User: The target is a STAS/SEC14 domain-containing protein from Hymenobacteraceae: MQVYFKNNNVTFLYDKEAKLGKAVWRGRLQGPELREAYLLLLDMIDRFALTRWLADDRLMEAISPADLRWSLEVYVPRVASSALLRMARLPSQFEENLQSVEVMIDKGHTYDLNLLFRDFSDEQEALAWLMEPL

The starting minibinder is: MKKFSLGDYEVILRHIPYGDEEYSVFRVRKKSADEDDDEENESILVMSKKRVMVRYMGELYIFKYSEDDEDLEDLPDEEKVEKAVELAEKLFNQ

In silico complex, binder last:
């Protein structure tokens, strides 16, 4: 996979041939920095027409209530309307993040799309599922 | 999504509204670029009221503006595109 972008809080990776994207989140990211990262991620998904996504949230801390509201209104609908067909998650070890992301996933399901979501504890199992024929 | 041609650049602009706020997302690409993933010739920008984040060749560059400056989201689209190209060009030429 190639690195699209990396800093102290996020690493965005892609494989153009596999149409696979990966985001690794670390620490507490909020306000403009979080929203800009989400918008950049949406651009990456659209640019490469990604159909498979691995969200590595294991070290991602809580997002603020204001950022959660923004994510539900802006980010989640745009993910749901993208080319993505499968999303695998490695869930956060931080309970507040888990609660927020569950709200986001539940909102995503209201869009009645063919996007499949699954949680995994093991990255290789997640990748094996993502790479199954679409 | 809107497309613009400005000098040596092609620009794609998308508006991302939220309540009273608006982010604008730009892809600025040199017309001379031969491939879609030619990172040297392309920048992605995210513009809000007083802030522009630019992604160029895997790095982020943040341009901040004072409270005395006009809110960037209030500019006409043509002026937003001019600003986006100006910032992208600084990075292309660094």
């Amino acid at each position: 996979m190639q690195v699209y972008f990396k800093n102290n809080n996020v690493t965005f990776l892609y494989d153009k041939e596999a149409k696979l994207g990966k985001a690794v989140w670390r620490g507490r990211l909020q306000g403009p920095e979080l929203r800009e990262a989400y918008l950049l991620l949406l651009d990456m998904i659209d640019r490469f027409a990604l159909t498979r996504w691995l969200a590595d949230d294991r070290l991602m801390e809580a997002i603020s209530p204001a950022d959660l509201r923004w994510s539900l209104e802006v980010y989640v609908p745009r993910v749901a309307s993208s080319a993505l067909l499968r999303m695998a998650r490695l869930p956060s070890q931080f309970e507040e993040n888990l609660q927020s992301v569950e709200v986001m996933i539940d909102k995503g399901h209201t869009y009645d799309l063919n996007l499949l979501f699954r949680d995994f504890s093991d990255e290789q199992e997640a990748l094996a599922w993502l790479m199954e024929p679409l | 999504m809107k497309k613009f041609s400005l000098g040596d650049y092609e620009v794609i602009l998308r508006h991302i509204p939220y309540g009273d706020e608006e982010y604008s997302v730009f892809r600025v690409r040199k017309k001379s670029a031969d491939e879609d993933d030619d990172e040297e010739n392309e920048s992605i920008l995210v513009m809000s009221k007083k802030r522009v984040m630019v992604r160029y060749m895997g790095e982020l560059y943040i341009f901040k503006y004072s409270e005395d400056d006009e809110d960037l989201e209030d500019l006409p689209d043509e002026e937003k595109v001019e600003k986006a190209v100006e910032l992208a060009e600084k990075l292309f030429n660094q």

Where do they meet?

Expert: The binder's strands cover target helices bearing L39, L40, W70 and V74, flanked by charged residues, and reach the target strand around F5. All structures and binding outcomes here are computed, reflecting a prediction model's assessment of the interface rather than measurements.

User: What does G58D do? This binder loop glycine grazes target Y4, F5 and K6.

Expert: Predicted binding is improved, making this mutant the current lead. D58 adds only a faint contact with target V3, too little to explain the gain.

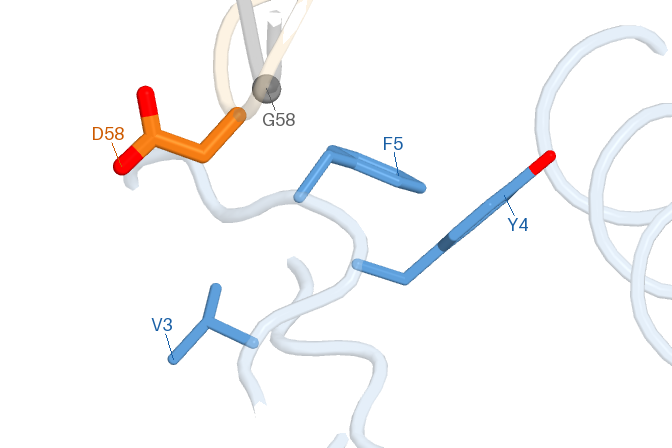
G58D beside target V3, Y4 and F5, with the old residue gray, the new orange and the target's blue. These views use one predicted model apiece and draw its polar contacts as dashes; the text follows the consensus of the predictions, so the two can differ.

User: And Y23F, in binder strand 3, where the tyrosine rests against target L39?

Expert: It is a far poorer predicted binder, with no reliable placement on the target. The hydroxyl, the only group removed, may matter, and Y23 stays.

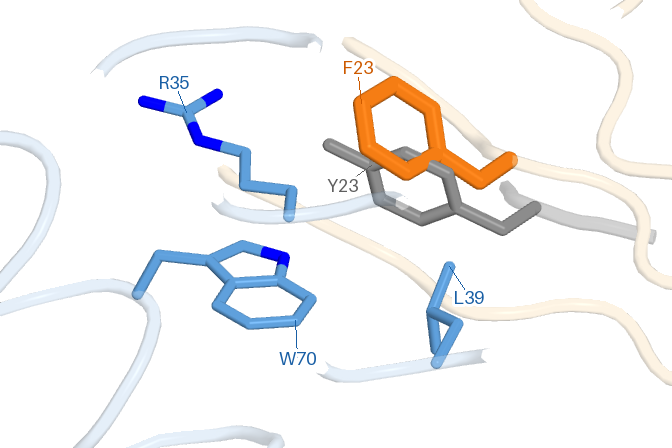
Y23F with target R35, L39 and W70.

User: Binder R55, in strand 5, hydrogen-bonds to target Y4's backbone and touches Y4 and L40, but lies near the target's positive R47. What about R55I?

Expert: Predicted binding is much weaker, and the complex becomes uncertain. Isoleucine's side chain cannot donate that hydrogen bond, which probably outweighs any relief from repulsion.

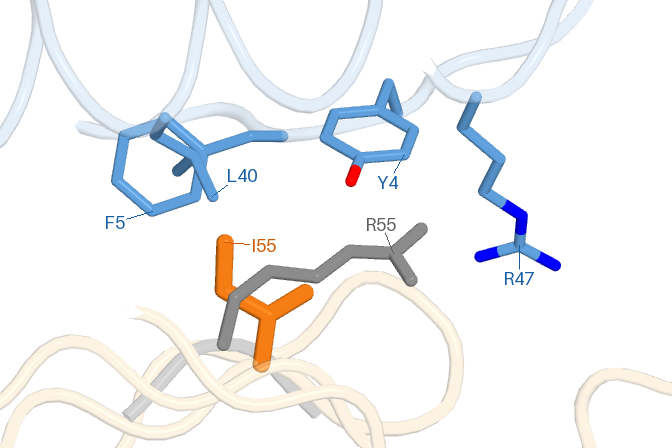
R55I with target Y4, F5, L40 and R47.

User: In strand 2, binder I16 contacts target L39 and R78. How does I16Y fare?

Expert: This mutant is a better predicted binder and becomes the current lead. Y16 keeps both contacts and reaches target V74, while binder V25 now meets target L39. The ring plausibly fills the space between the helices more fully.

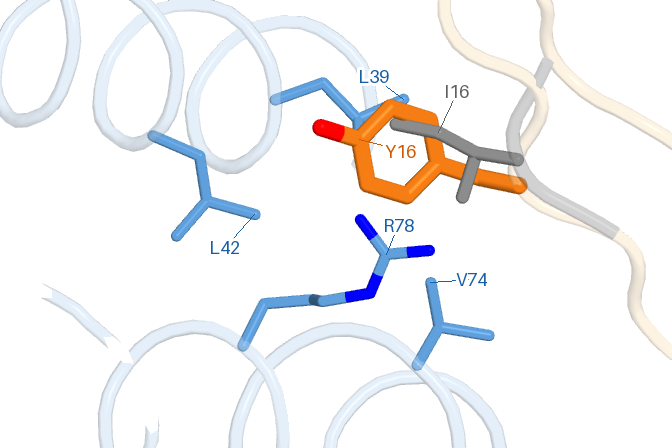
I16Y with target L39, L42, V74 and R78.

User: What about M47Y, at a strand 4 position without consistent target contact?

Expert: Predicted binding is greatly reduced. The tyrosine finds no steady partner either. Binder Y16 gains target L42, but binder V46 loses target L39, and binder R51 loses packing against target P32 and E36. The bulky ring may disturb the sheet indirectly.

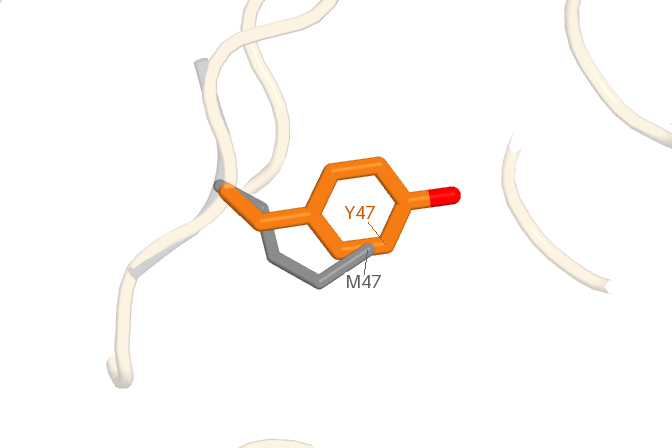
M47Y, with no target residue close enough to draw.

User: Binder Y16 lies against target L39, V74 and R78. What happens with Y16W?

Expert: The result is a much poorer predicted binder. No dependable arrangement emerges, so I can only infer that tryptophan is too large here.

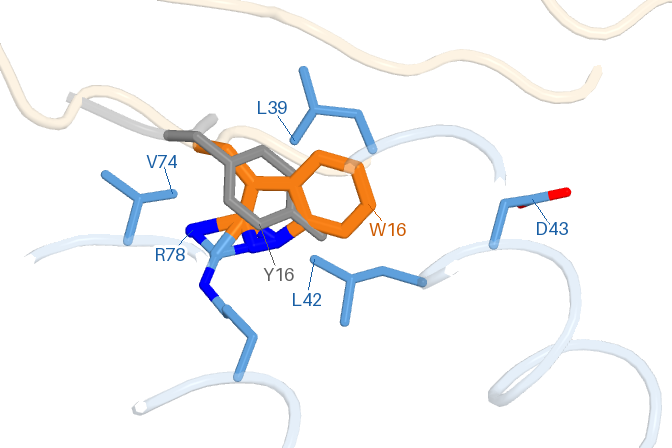
Y16W with target L39, L42, D43, V74 and R78.

User: And Y23F on the current lead, where Y23 touches target R35 and L39?

Expert: Again, predicted binding is far weaker. F23 retains both contacts, so they don't explain the drop, though both backgrounds point to a role for the hydroxyl.

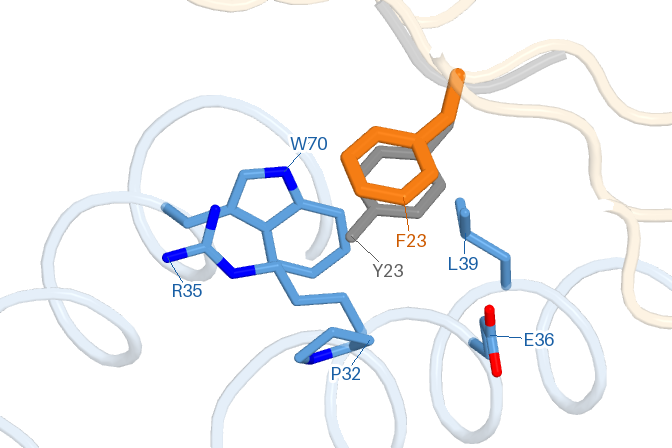
Y23F with target P32, R35, E36, L39 and W70.

User: R55E reverses the charge near target R47, replacing the arginine bonded to target Y4. What follows?

Expert: Predicted binding is sharply reduced. The binder docks differently, with E55 forming a salt bridge to target R35 and touching and hydrogen-bonding to target W70. Together with R55I, this suggests arginine anchors the original arrangement.

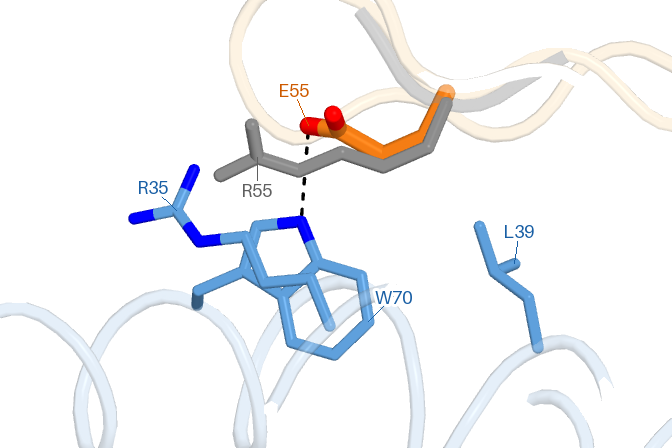
R55E with target R35, L39 and W70, the old binder overlaid on the new pose.

User: Binder P17, in strand 2, just brushes target V74. What does P17I do?

Expert: It makes a far poorer predicted binder. I17 remains peripheral, while binder E21 pairs with target R35 and binder Y23 meets target W70. Those gains don't explain the loss; proline may maintain a useful backbone shape.

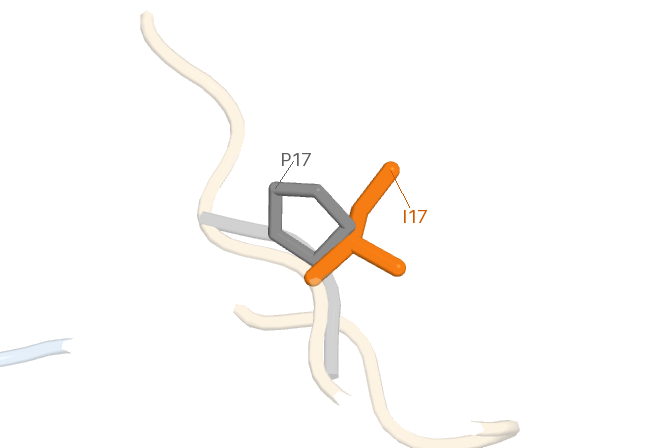
P17I, with no target residue near enough to show.

User: How about L60Y, where the strand 6 leucine leans on target F5?

Expert: Predicted binding is about the same, so the current lead stands. Y60 touches target F5 and N7. Changes elsewhere may cancel out: binder R55, for example, gains target F5 but loses L40.

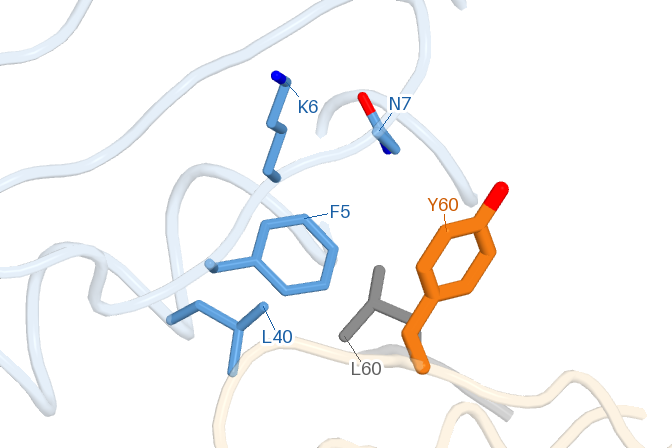
L60Y with target F5, K6, N7 and L40.

User: Binder R51, in strand 5, lies against target P32 and E36, forming a salt bridge with the latter. And R51K?

Expert: Predicted binding is weaker. Lysine keeps the bridge but loses P32, and binder V46 loses target E36. Arginine's broad tip apparently contributes packing as well as charge.

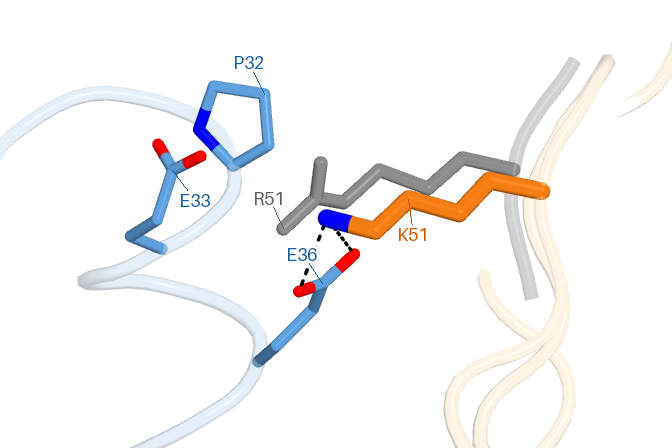
R51K with target P32, E33 and E36.

User: What if Y16L replaces the ring touching target L39, V74 and R78?

Expert: That mutant is a poorer predicted binder, although leucine reaches the same residues and binder E21 pairs with target R35. Tyrosine may offer more surface than leucine or isoleucine without tryptophan's bulk.

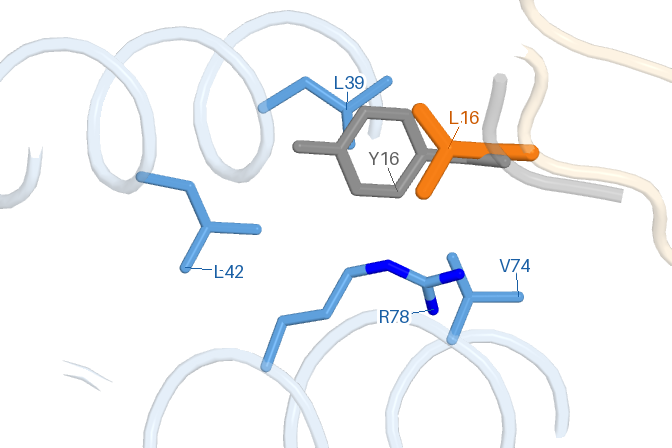
Y16L with target L39, L42, V74 and R78.

User: L60E puts an acid where leucine contacts target F5. How does it compare?

Expert: Predicted binding is stronger, and the mutation joins the current lead. E60 keeps F5 and hydrogen-bonds to target N7, despite the target's negative E36 nearby. Binder M53 and R55 also gain F5, and binder E21 bridges to target R35, while binder R27 and V46 lose target D46 and L39, respectively. Tyrosine reaches N7 without a hydrogen bond, so that bond may make the difference.

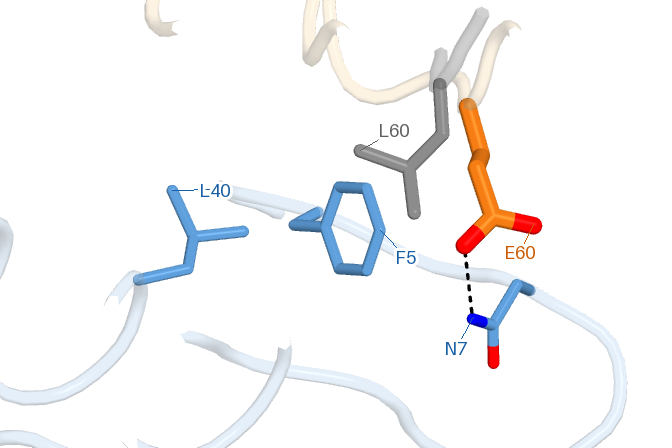
L60E with target F5, N7 and L40.

User: In strand 2, binder Y18 covers target W70, E73 and V74. What about Y18W?

Expert: Predicted binding is essentially unchanged, so Y18 stays. Tryptophan adds contact with target R69 and a hydrogen bond to E73, but tyrosine perhaps already covers the useful surface.

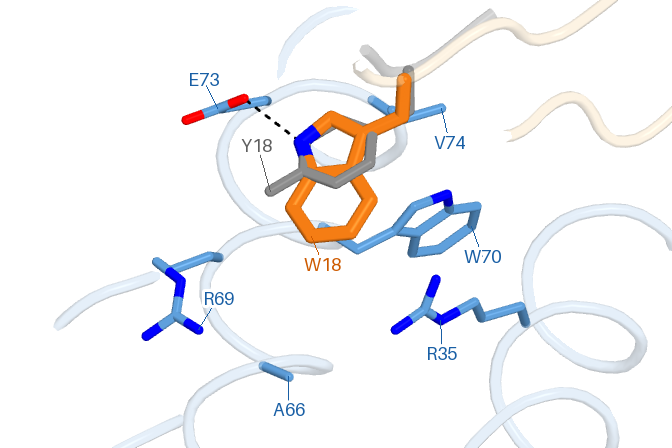
Y18W with target R69, W70, E73 and V74.

User: And M53R, where the strand 5 methionine touches target F5, E36 and L40?

Expert: It is a comparable predicted binder and isn't carried forward. R53 forms salt bridges with target E33 and E36 but gives up F5 and L40, seemingly an even trade of hydrophobic packing for charge pairing.

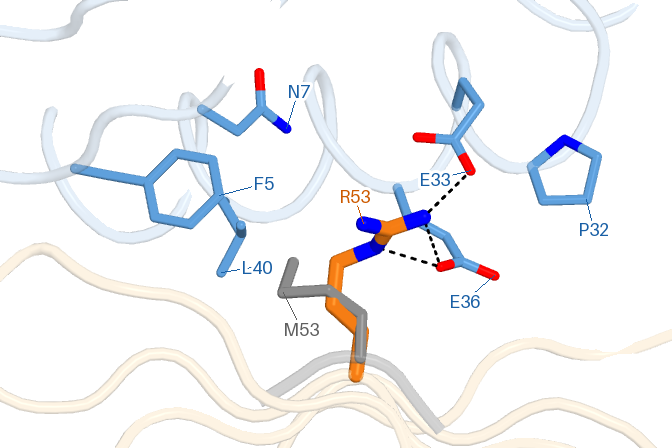
M53R with target F5, E33, E36 and L40.

User: Binder E59, in strand 6, skims target F5 and K6. What does E59D change?

Expert: Predicted binding holds about level, and E59 remains. The shorter acid makes the same glancing contacts, suggesting length matters little here.

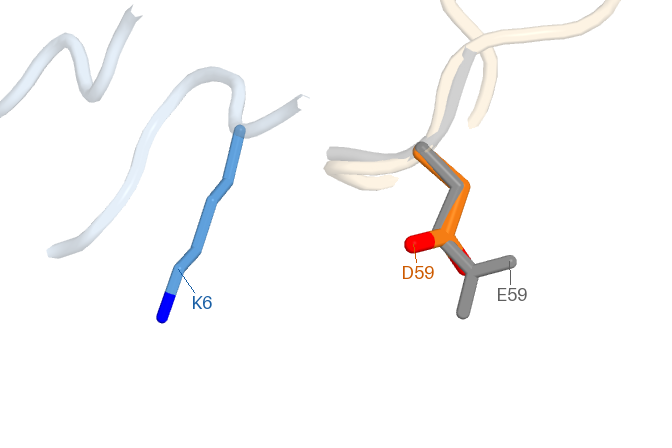
E59D with target K6.

User: Which design is best overall?

Expert: The one combining G58D, I16Y and L60E, a far better predicted binder than the start, with a confidently modelled interface: MKKFSLGDYEVILRHYPYGDEEYSVFRVRKKSADEDDDEENESILVMSKKRVMVRYMDEEYIFKYSEDDEDLEDLPDEEKVEKAVELAEKLFNQ

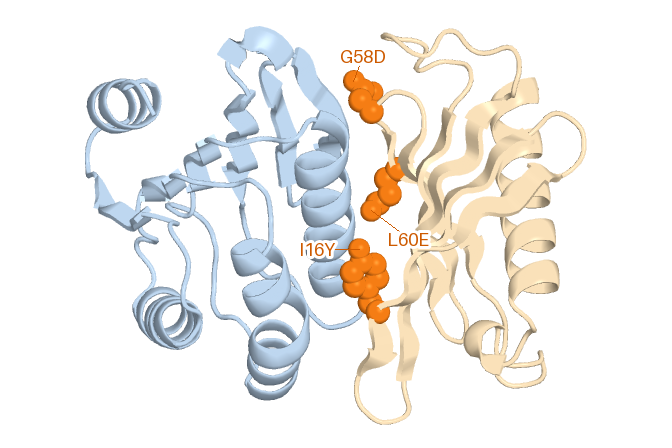
The final complex, with the target pale blue, the binder pale orange and the changed side chains as orange spheres.

User: So what does this target want from a binder?

Expert: Over the target's L39 and V74 patch, the predictions favor tyrosine at binder positions 16 and 23, with tyrosine or tryptophan at 18. They favor arginine at 51, against target P32 and E36, and at 55, for target Y4's backbone. Along that target strand, they prefer binder E60, bonded to target N7, and binder D58, which in the final model touches target V3 and shares a backbone hydrogen bond with target K6. Binder R14, E21, R27, D37 and E42 supply salt bridges, though no mutant tests them.

The predictions disfavor removing binder Y23's hydroxyl, replacing R55 with isoleucine or glutamate, lysine at 51, tryptophan or leucine at 16, and the mutations P17I and M47Y, even though those two positions hardly meet the target.